Minibinder design review: an Alteromonadales thioesterase

The target is a thioesterase from Alteromonadales, possibly one domain of a larger protein, and the binder is a 67-residue miniprotein.

Target sequence: MSRLIEKIKPRFNDTDALAHINNTVIPVWCEAAREPIFEIFNPGMNIEQWNLIVAGYEVQLNAPSYFGREIRVETWVSKLGNASFEVSQALFQDDKQFALQKTTMVHFDYQANKSAPIPVAIRAQLQQLS

Starting binder: GLRPFANGARYRITVERDPDGDPDTWVVRAFVEYGDREELVEEVYFRIPNQAYLNDAFAEVYDRVNQ

Predicted starting complex, target first:
Amino acid sequence: MSRLIEKIKPRFNDTDALAHINNTVIPVWCEAAREPIFEIFNPGMNIEQWNLIVAGYEVQLNAPSYFGREIRVETWVSKLGNASFEVSQALFQDDKQFALQKTTMVHFDYQANKSAPIPVAIRAQLQQLS
Amino acid sequence: GLRPFANGARYRITVERDPDGDPDTWVVRAFVEYGDREELVEEVYFRIPNQAYLNDAFAEVYDRVNQ
């Protein structure tokens, strides 16, 4: 209920010669699955009003994943600070988690080149994804 | 690497401003972690934050660990 759900069909180019998914695509899938959060910060996704940066991420690999079956990404906010927050994303195939990514996002003022506090209205929306 | 198993490793990618450089310069560092040990594998400098640089660093670490 508090998690965003995204379903992804792996492309053939996402696979290796043994039909396993090349795990280097995991951060790419996770970025795509964070788009509803980007929309919260920047309604309409206007490039000139972009206001987030990625300060880093961790990827834990739990099991292989395979071509021919869809991927489910579950996304939630696992930490919420003054200007930063952590987005956790668990990746499943056939209800088995095969990876976990934790991404640190920062609300960022590109013109001032510094972080900015998360506005109250945005904070309330992030709390609903906790 | 053609394939991943969970190998007990965790991959951590960080982005920081370059402490010795101009304020528009950023450093991506890619680590592999085993238990309580951590190894820096890759370091890249760039001027505009972009997740593509983090993903490139992750791919490099992943390939080195799983070659």
């Amino acid at each position: 209920m508090s998690r965003l759900i995204e379903k992804i069909k792996p492309r053939f180019n996402d696979t290796d010669a043994l039909a396993h998914i090349n795990n280097t695509v995991i951060p790419v899938w996770c970025e795509a699955a964070r788009e509803p959060i980007f929309e919260i910060f920047n309604p309409g996704m206007n490039i000139e009003q972009w206001n987030l940066i990625v300060a880093g991420y961790e990827v834990q690999l739990n099991a292989p994943s395979y071509f021919g079956r869809e991927i489910r990404v579950e996304t939630w906010v696992s930490k919420l600070g003054n200007a930063s927050f952590e987005v956790s994303q668990a990746l499943f195939q056939d209800d088995k988690q095969f990876a976990l990514q934790k991404t640190t996002m920062v609300h960022f003022d590109y013109q001032a080149n510094k972080s900015a506090p998360i506005p109250v209205a945005i904070r309330a929306q992030l709390q609903q994804l906790s | 690497g053609l394939r991943p198993f969970a190998n007990g490793a965790r991959y951590r990618i960080t982005v920081e401003r370059d402490p010795d450089g101009d304020p528009d310069t950023w450093v991506v560092r890619a680590f592999v972690e085993y238990g309580d040990r951590e190894e820096l594998v890759e370091e890249v400098y760039f001027r505009i934050p972009n997740q593509a640089y983090l993903n490139d660093a992750f791919a490099e670490v992943y390939d080195r660990v799983n070659q």

The site centers on a target strand running from I53 to L61, beside a helix carrying N23, T24 and P27. At the start, the binder's first strand pairs with the target strand, while the binder's helix lies across both elements. All structures and binding effects here come from evaluating computer models, not from measurement. Each design is made from, and compared with, the best so far, called the reference.

Design 1. R12Q changes an arginine in the binder's first strand that only grazes target Y57 and E58. Binding is predicted to get better, and this design becomes the reference. The glutamine makes equally little contact, but binder E33 no longer sits close to target E58. The gain may come indirectly, from easing that repulsion between acids.

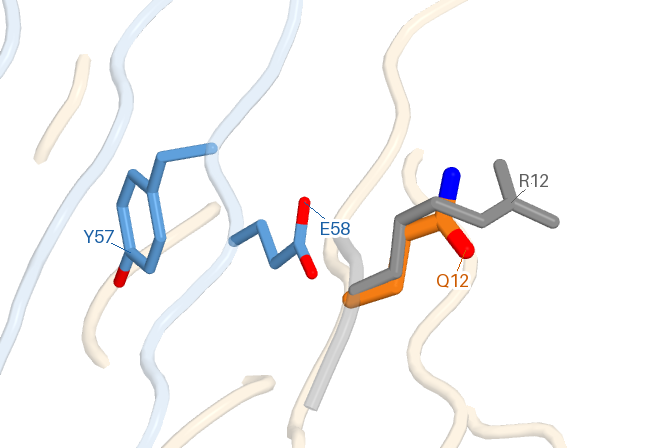
R12Q near target Y57 and E58, with the old side chain gray, the new one orange and target residues blue. In every panel, a dashed line is a polar contact in that particular model; the text goes by what most predictions agree on, which may be fewer bonds.

Design 2. L54D replaces a leucine in the binder's helix that packs against target G56 and Y57, with a backbone hydrogen bond to Y57. Our calculations indicate that it strongly disfavors complex formation, and no reliable pose emerges. Aspartate probably loses the nonpolar packing and buries an unpaired charge.

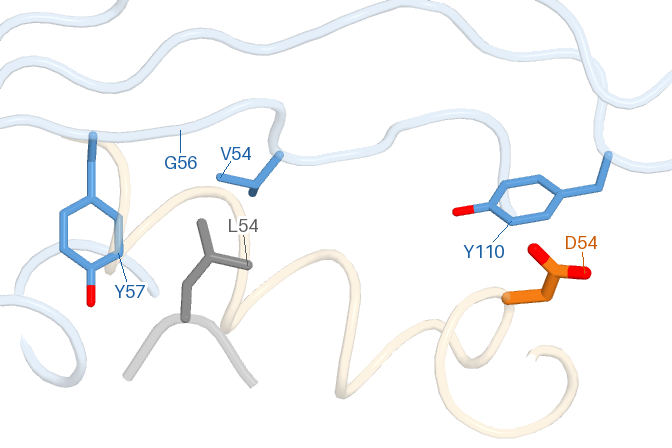
L54D with target V54, G56, Y57 and Y110.

Design 3. L54F puts an aromatic ring in place of the same leucine against target G56 and Y57. The predicted hold on the target is much looser, with no dependable placement. Hydrophobicity alone seems insufficient, and the rigid ring may be too large for this spot.

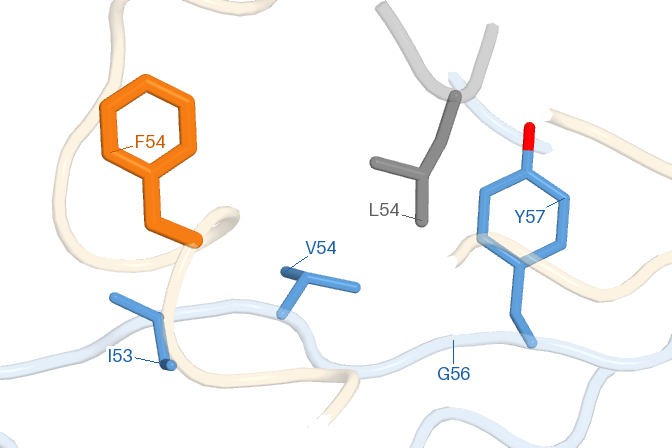
L54F with target I53, V54, G56 and Y57.

Design 4. I13Y alters a binder strand residue that pairs backbones with target Y57 and packs against its side chain. Predicted binding gets much worse, and the pose is uncertain. Tyrosine can form the same backbone bonds, so its bulk is the likelier problem.

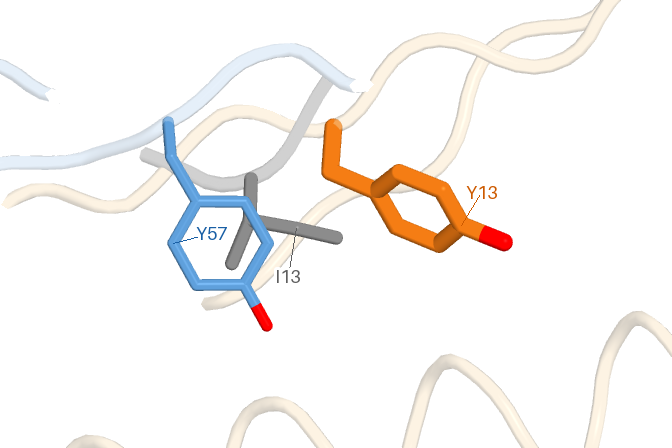
I13Y beside target Y57.

Design 5. F5Y/N7E/P49S/Q51A changes the binder's loops. F5 has no stable contact, N7 brushes target L61 and N62, and P49 rests on target I53. Binder Q51 hydrogen bonds to target R34 and the P27 backbone, and packs against target E31, V54 and Y57. The calculations weigh heavily against this complex and settle on no pose. Losing the Q51 contacts is a plausible cause, though the mutations cannot be separated.

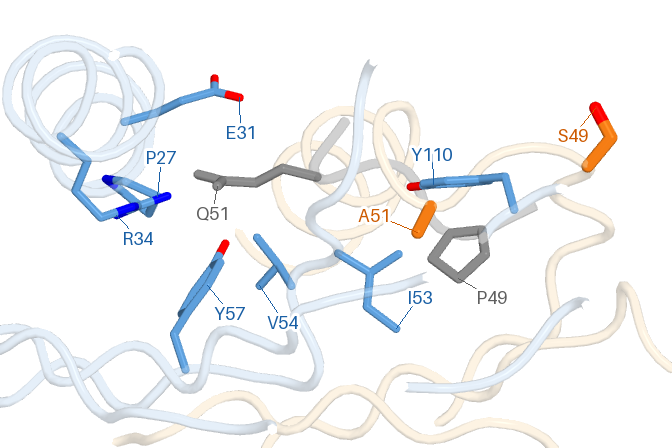
Q51A and P49S with target P27, E31, R34, I53, V54 and Y57.

Design 6. W26Y replaces a tryptophan in the binder's second strand that lies against target I53 and F108. The modelled grip is far weaker, without a trustworthy pose. The smaller, hydroxyl-bearing ring may cover this nonpolar patch less well.

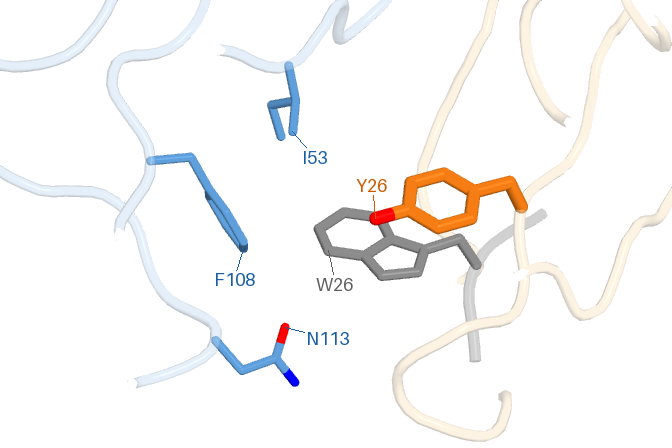
W26Y with target I53, F108 and N113.

Design 7. I13F again changes the binder isoleucine that pairs with and packs on target Y57. Binding is expected to get much worse, and the binder has no clear placement. Since phenylalanine fares like tyrosine, the ring itself seems at fault, perhaps fitting less well than a compact, branched side chain.

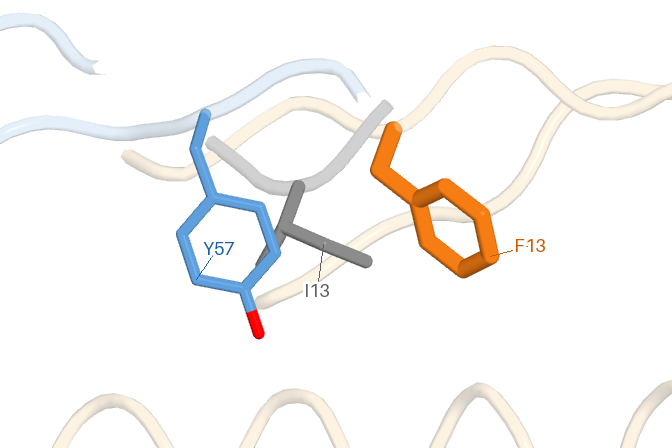
I13F beside target Y57.

Design 8. F5Y/A6N/I13P/V15F spans the binder's opening loop and first strand. F5 has no lasting contact and A6 grazes target L61, while I13 and V15 pair with and pack on target Y57 and A55, respectively. Our calculations indicate a far less favorable complex with no reliable geometry. Proline lacks the amide hydrogen used in strand pairing, making I13P a suspect, though it is not tested alone.

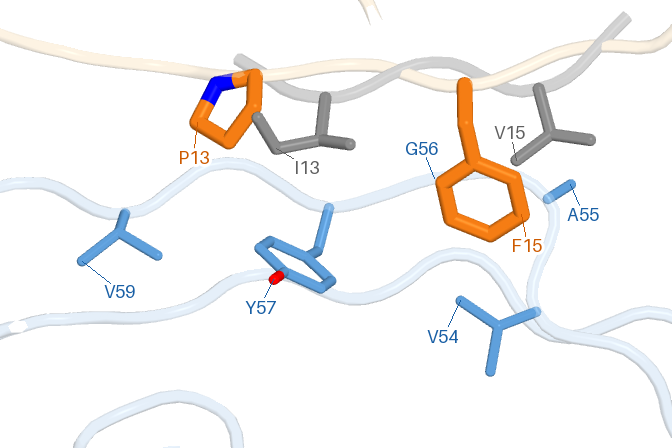
V15F and I13P with target A55, G56, Y57 and V59.

Design 9. R17K swaps a binder strand arginine that hydrogen bonds to the backbone of target N113. The predicted hold is neither tighter nor looser, so the reference stays. Lysine keeps that bond and adds another to N113, while binder Q12 now packs on target E58. Either long, basic side chain appears adequate here.

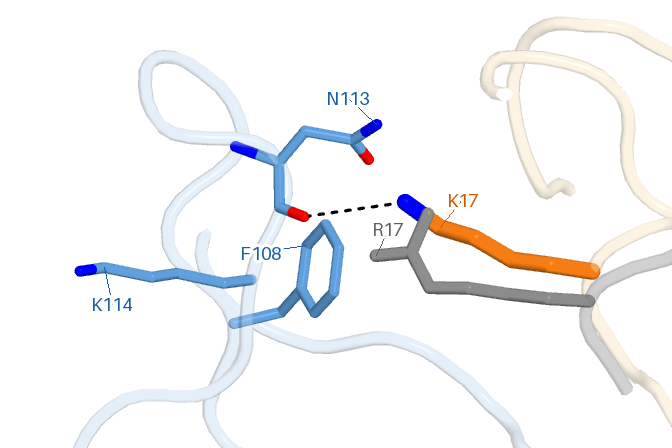
R17K with target F108, N113 and K114.

Design 10. Q51H replaces the binder glutamine that hydrogen bonds to target P27 and R34 and lies against target E31, V54 and Y57. Predicted binding gets much worse, leaving the pose unresolved. A stiff imidazole probably cannot reproduce the reach and bonding geometry of the flexible amide.

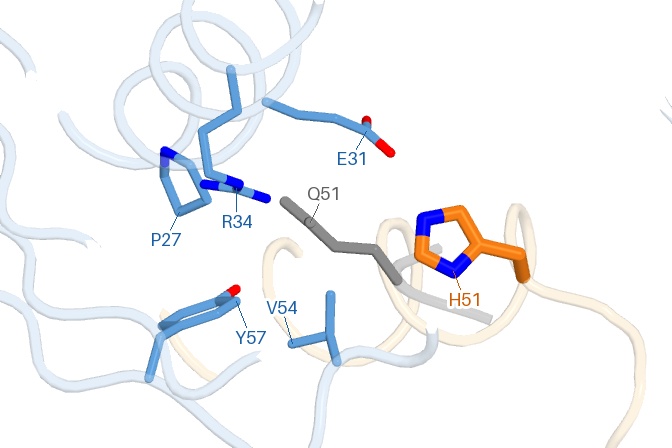
Q51H with target P27, E31, R34, V54 and Y57.

Design 11. F58R changes the binder helix residue that packs among target T24, P27, Y57 and V59. By our calculations it strongly disfavors the complex, and no convincing pose is found. This largely nonpolar surface between helix and strand likely suits a ring far better than a charge.

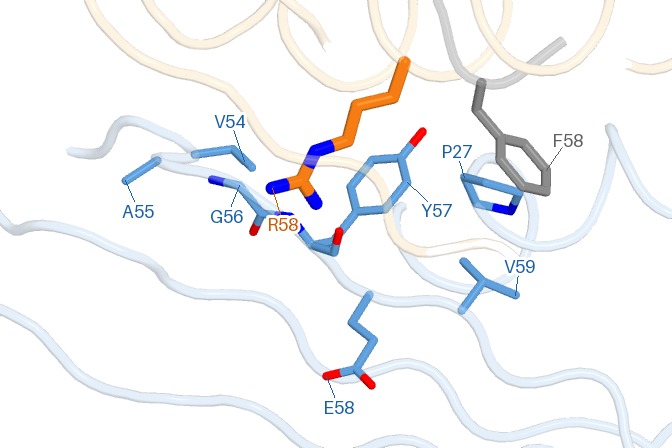
F58R with target P27, Y57, E58 and V59.

Design 12. In Y11I/R17S/W26Y/F58T, binder Y11 pairs with target V59 and packs on L61, and binder R17 bonds to target N113. Binder W26 covers target I53 and F108, and binder F58 sits between the target's helix and strand. The expected hold is much looser, with no settled pose. W26Y is damaging alone and could suffice, so little can be concluded about the others.

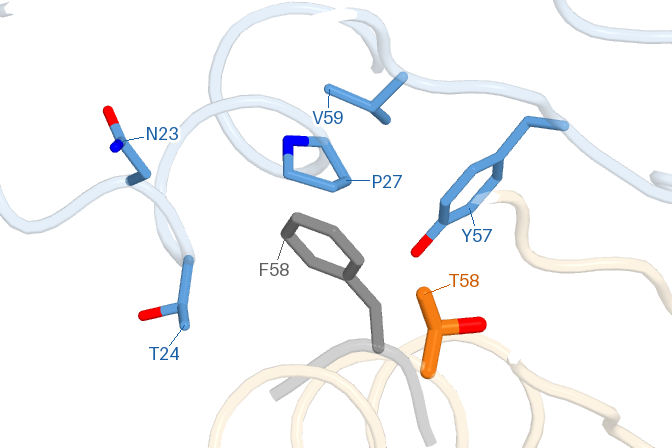
F58T with target N23, T24, P27, Y57 and V59.

Design 13. P49M replaces the binder loop proline resting on target I53. Modelled binding gets much worse, and the placement is unreliable. That modest contact hardly explains the loss, but proline may help shape the loop leading to binder Q51 and the helix.

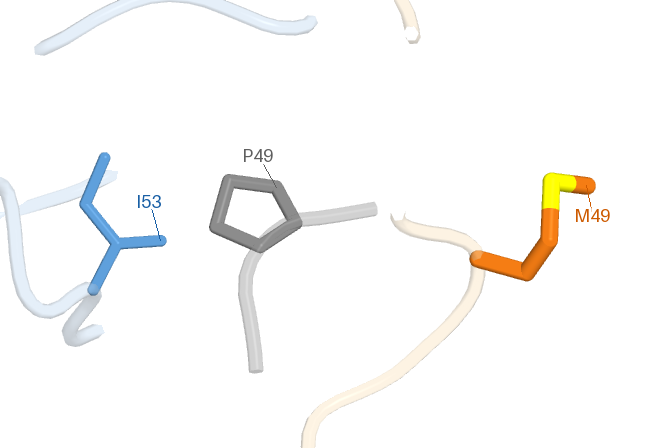
P49M beside target I53.

Design 14. T14D changes a binder strand threonine that only skims target A55 and G56. The calculations strongly disfavor this complex and yield no credible pose. The contacts do not explain why, though aspartate is a poorer strand former and may weaken the pairing edge.

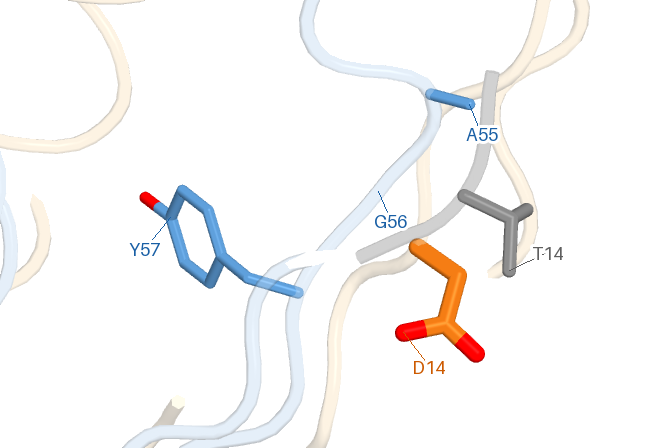
T14D with target A55, G56 and Y57.

Design 15. R10Q replaces a binder strand arginine that packs on target E58 and forms a salt bridge with it. The predicted hold is much tighter, and this becomes the reference. The pose shifts, with Q10 packing on target N62 and hydrogen bonding to its backbone. The strand pairing slides by two residues: binder Y11 moves from target V59 to L61, displacing binder A9, and binder I13 moves from target Y57 to V59. The salt bridge may have been holding the strand in a less favorable register.

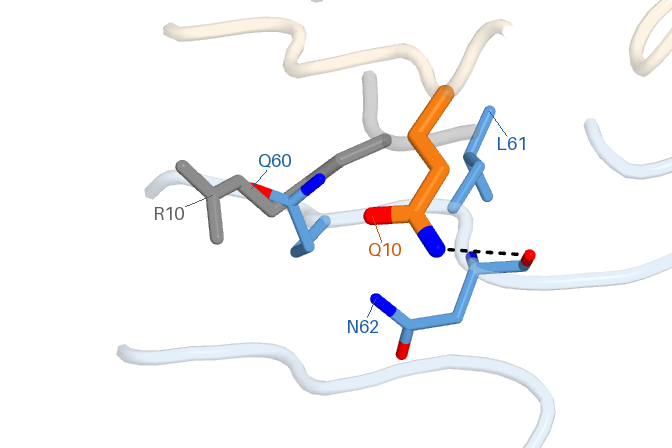
R10Q with target Q60, L61 and N62.

Design 16. A6E/Y11L/Q12R/E33I changes the binder's opening loop and its first and second strands. A6 has no stable contact, while Y11 pairs with and packs on target L61 and bonds through its backbone to target Q60. Binder Q12 grazes target E58 through Q60, and binder E33 hydrogen bonds to target Q60. Predicted binding gets better, and the whole set is carried into the reference. L11 keeps the L61 contacts, and the restored R12 now forms a salt bridge with target E58. Binder E6 stays free, I33 only brushes target Q60, and Q10 loses its bond to the target N62 backbone. The salt bridge and the removal of a nearby acid may both help, but no mutation is isolated.

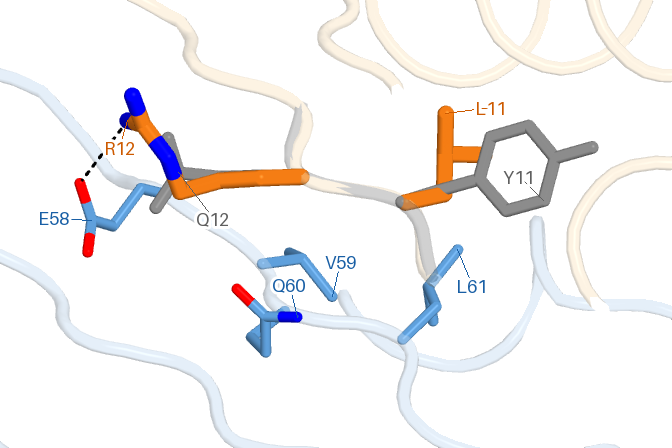
Y11L and Q12R with target E58, V59, Q60 and L61.

Design 17. Q51E puts a charge on the binder glutamine that now packs on target V54 and hydrogen bonds to its backbone. Our calculations indicate a roughly neutral effect on complex formation, and the reference is kept. Glutamate retains both contacts and also touches target I53, while binder Q10 regains its bond to the target N62 backbone. In this pose, the shared length and shape seem to matter more than charge.

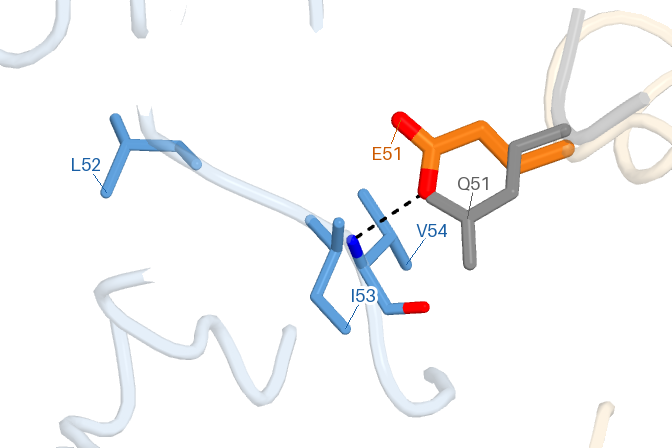
Q51E with target L52, I53 and V54.

Design 18. In F5S/T14W/Q51I/N55I, binder F5 now lies along target L61 through P64, and binder T14 packs on target E58. Binder Q51 bonds to target V54, and binder N55 packs on target P27 and hydrogen bonds to Y57. The computed hold is far looser, with no dependable pose. Lost aromatic packing, lost hydrogen bonds and added bulk could each contribute.

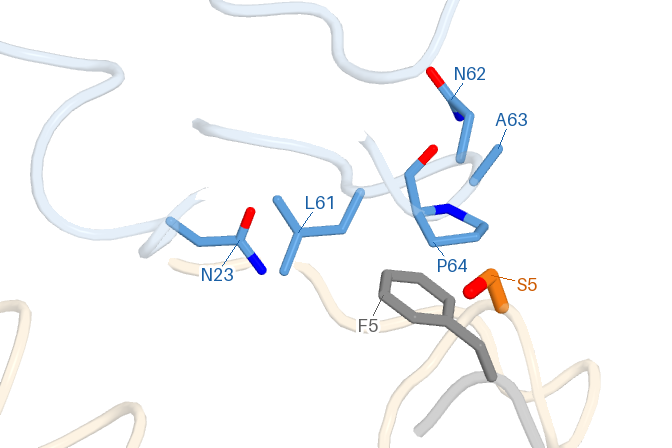
F5S with target N23, L61, N62, A63 and P64.

Design 19. In G1H/L11F/F58N/D63E, the binder G1 backbone bonds to target D16, and binder L11 pairs with and packs on target L61. Binder F58 covers target T24, P27, Y57 and V59, and binder D63 grazes target T24. Binding is predicted to get much worse, and the pose is unclear. Replacing the F58 ring with a small polar group is a likely contributor, though the other mutations may share the blame.

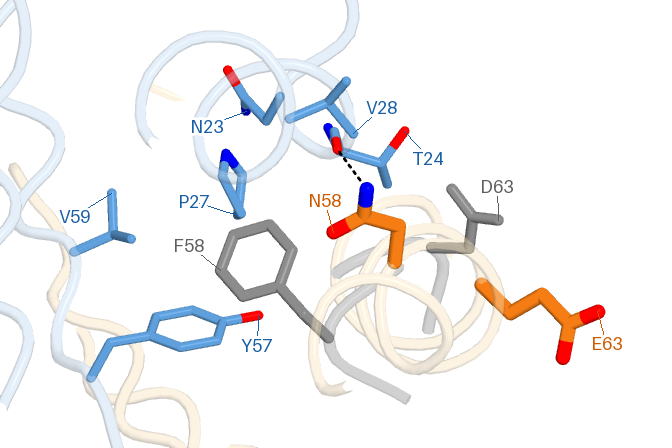
F58N and D63E with target N23, T24, P27, V28, Y57 and V59.

The best overall is design 16, predicted to bind far better than the start and modelled with a confident interface. It carries A6E/R10Q/Y11L/E33I, with position 12 back to arginine.

Final binder: GLRPFENGAQLRITVERDPDGDPDTWVVRAFVIYGDREELVEEVYFRIPNQAYLNDAFAEVYDRVNQ

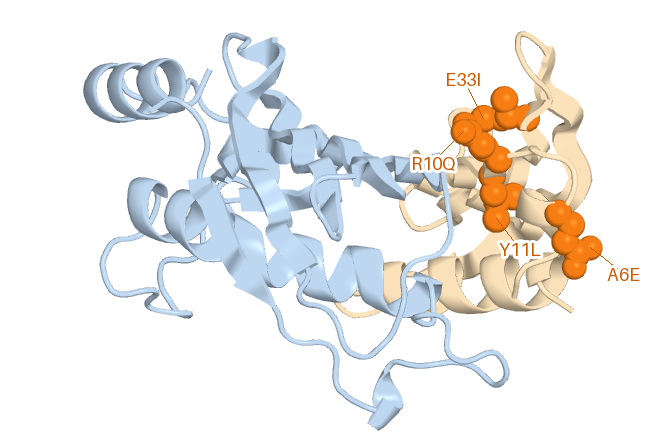
The final complex, with the target pale blue, the binder pale orange and side chains that differ from the start as orange spheres.

The predictions favor a binder strand that pairs L11, I13 and V15 with target L61, V59 and Y57, respectively. In this register, binder position 10 suits a neutral amide beside target Q60 and N62, and binder R12 supplies the countercharge to target E58. The binder's helix offers aromatic side chains, with F58 against target T24, P27, Y57 and V59, and Y62 against target N23, T24 and L61. Binder N55 hydrogen bonds to target Y57, and either glutamine or glutamate at binder position 51 bonds to the target V54 backbone. Binder F5, W26 and L54 add nonpolar cover over target L61 through P64, A55 and V54, respectively.

The predictions argue against arginine at binder position 10 and against polar or charged replacements for binder F58. They also disfavor aromatic rings at binder positions 13 and 54, aspartate at 14 or 54, and W26Y, P49M and Q51H. Those single mutations, like F58R, are tested only before the strand shifts, so they are less certain guides to the final pose.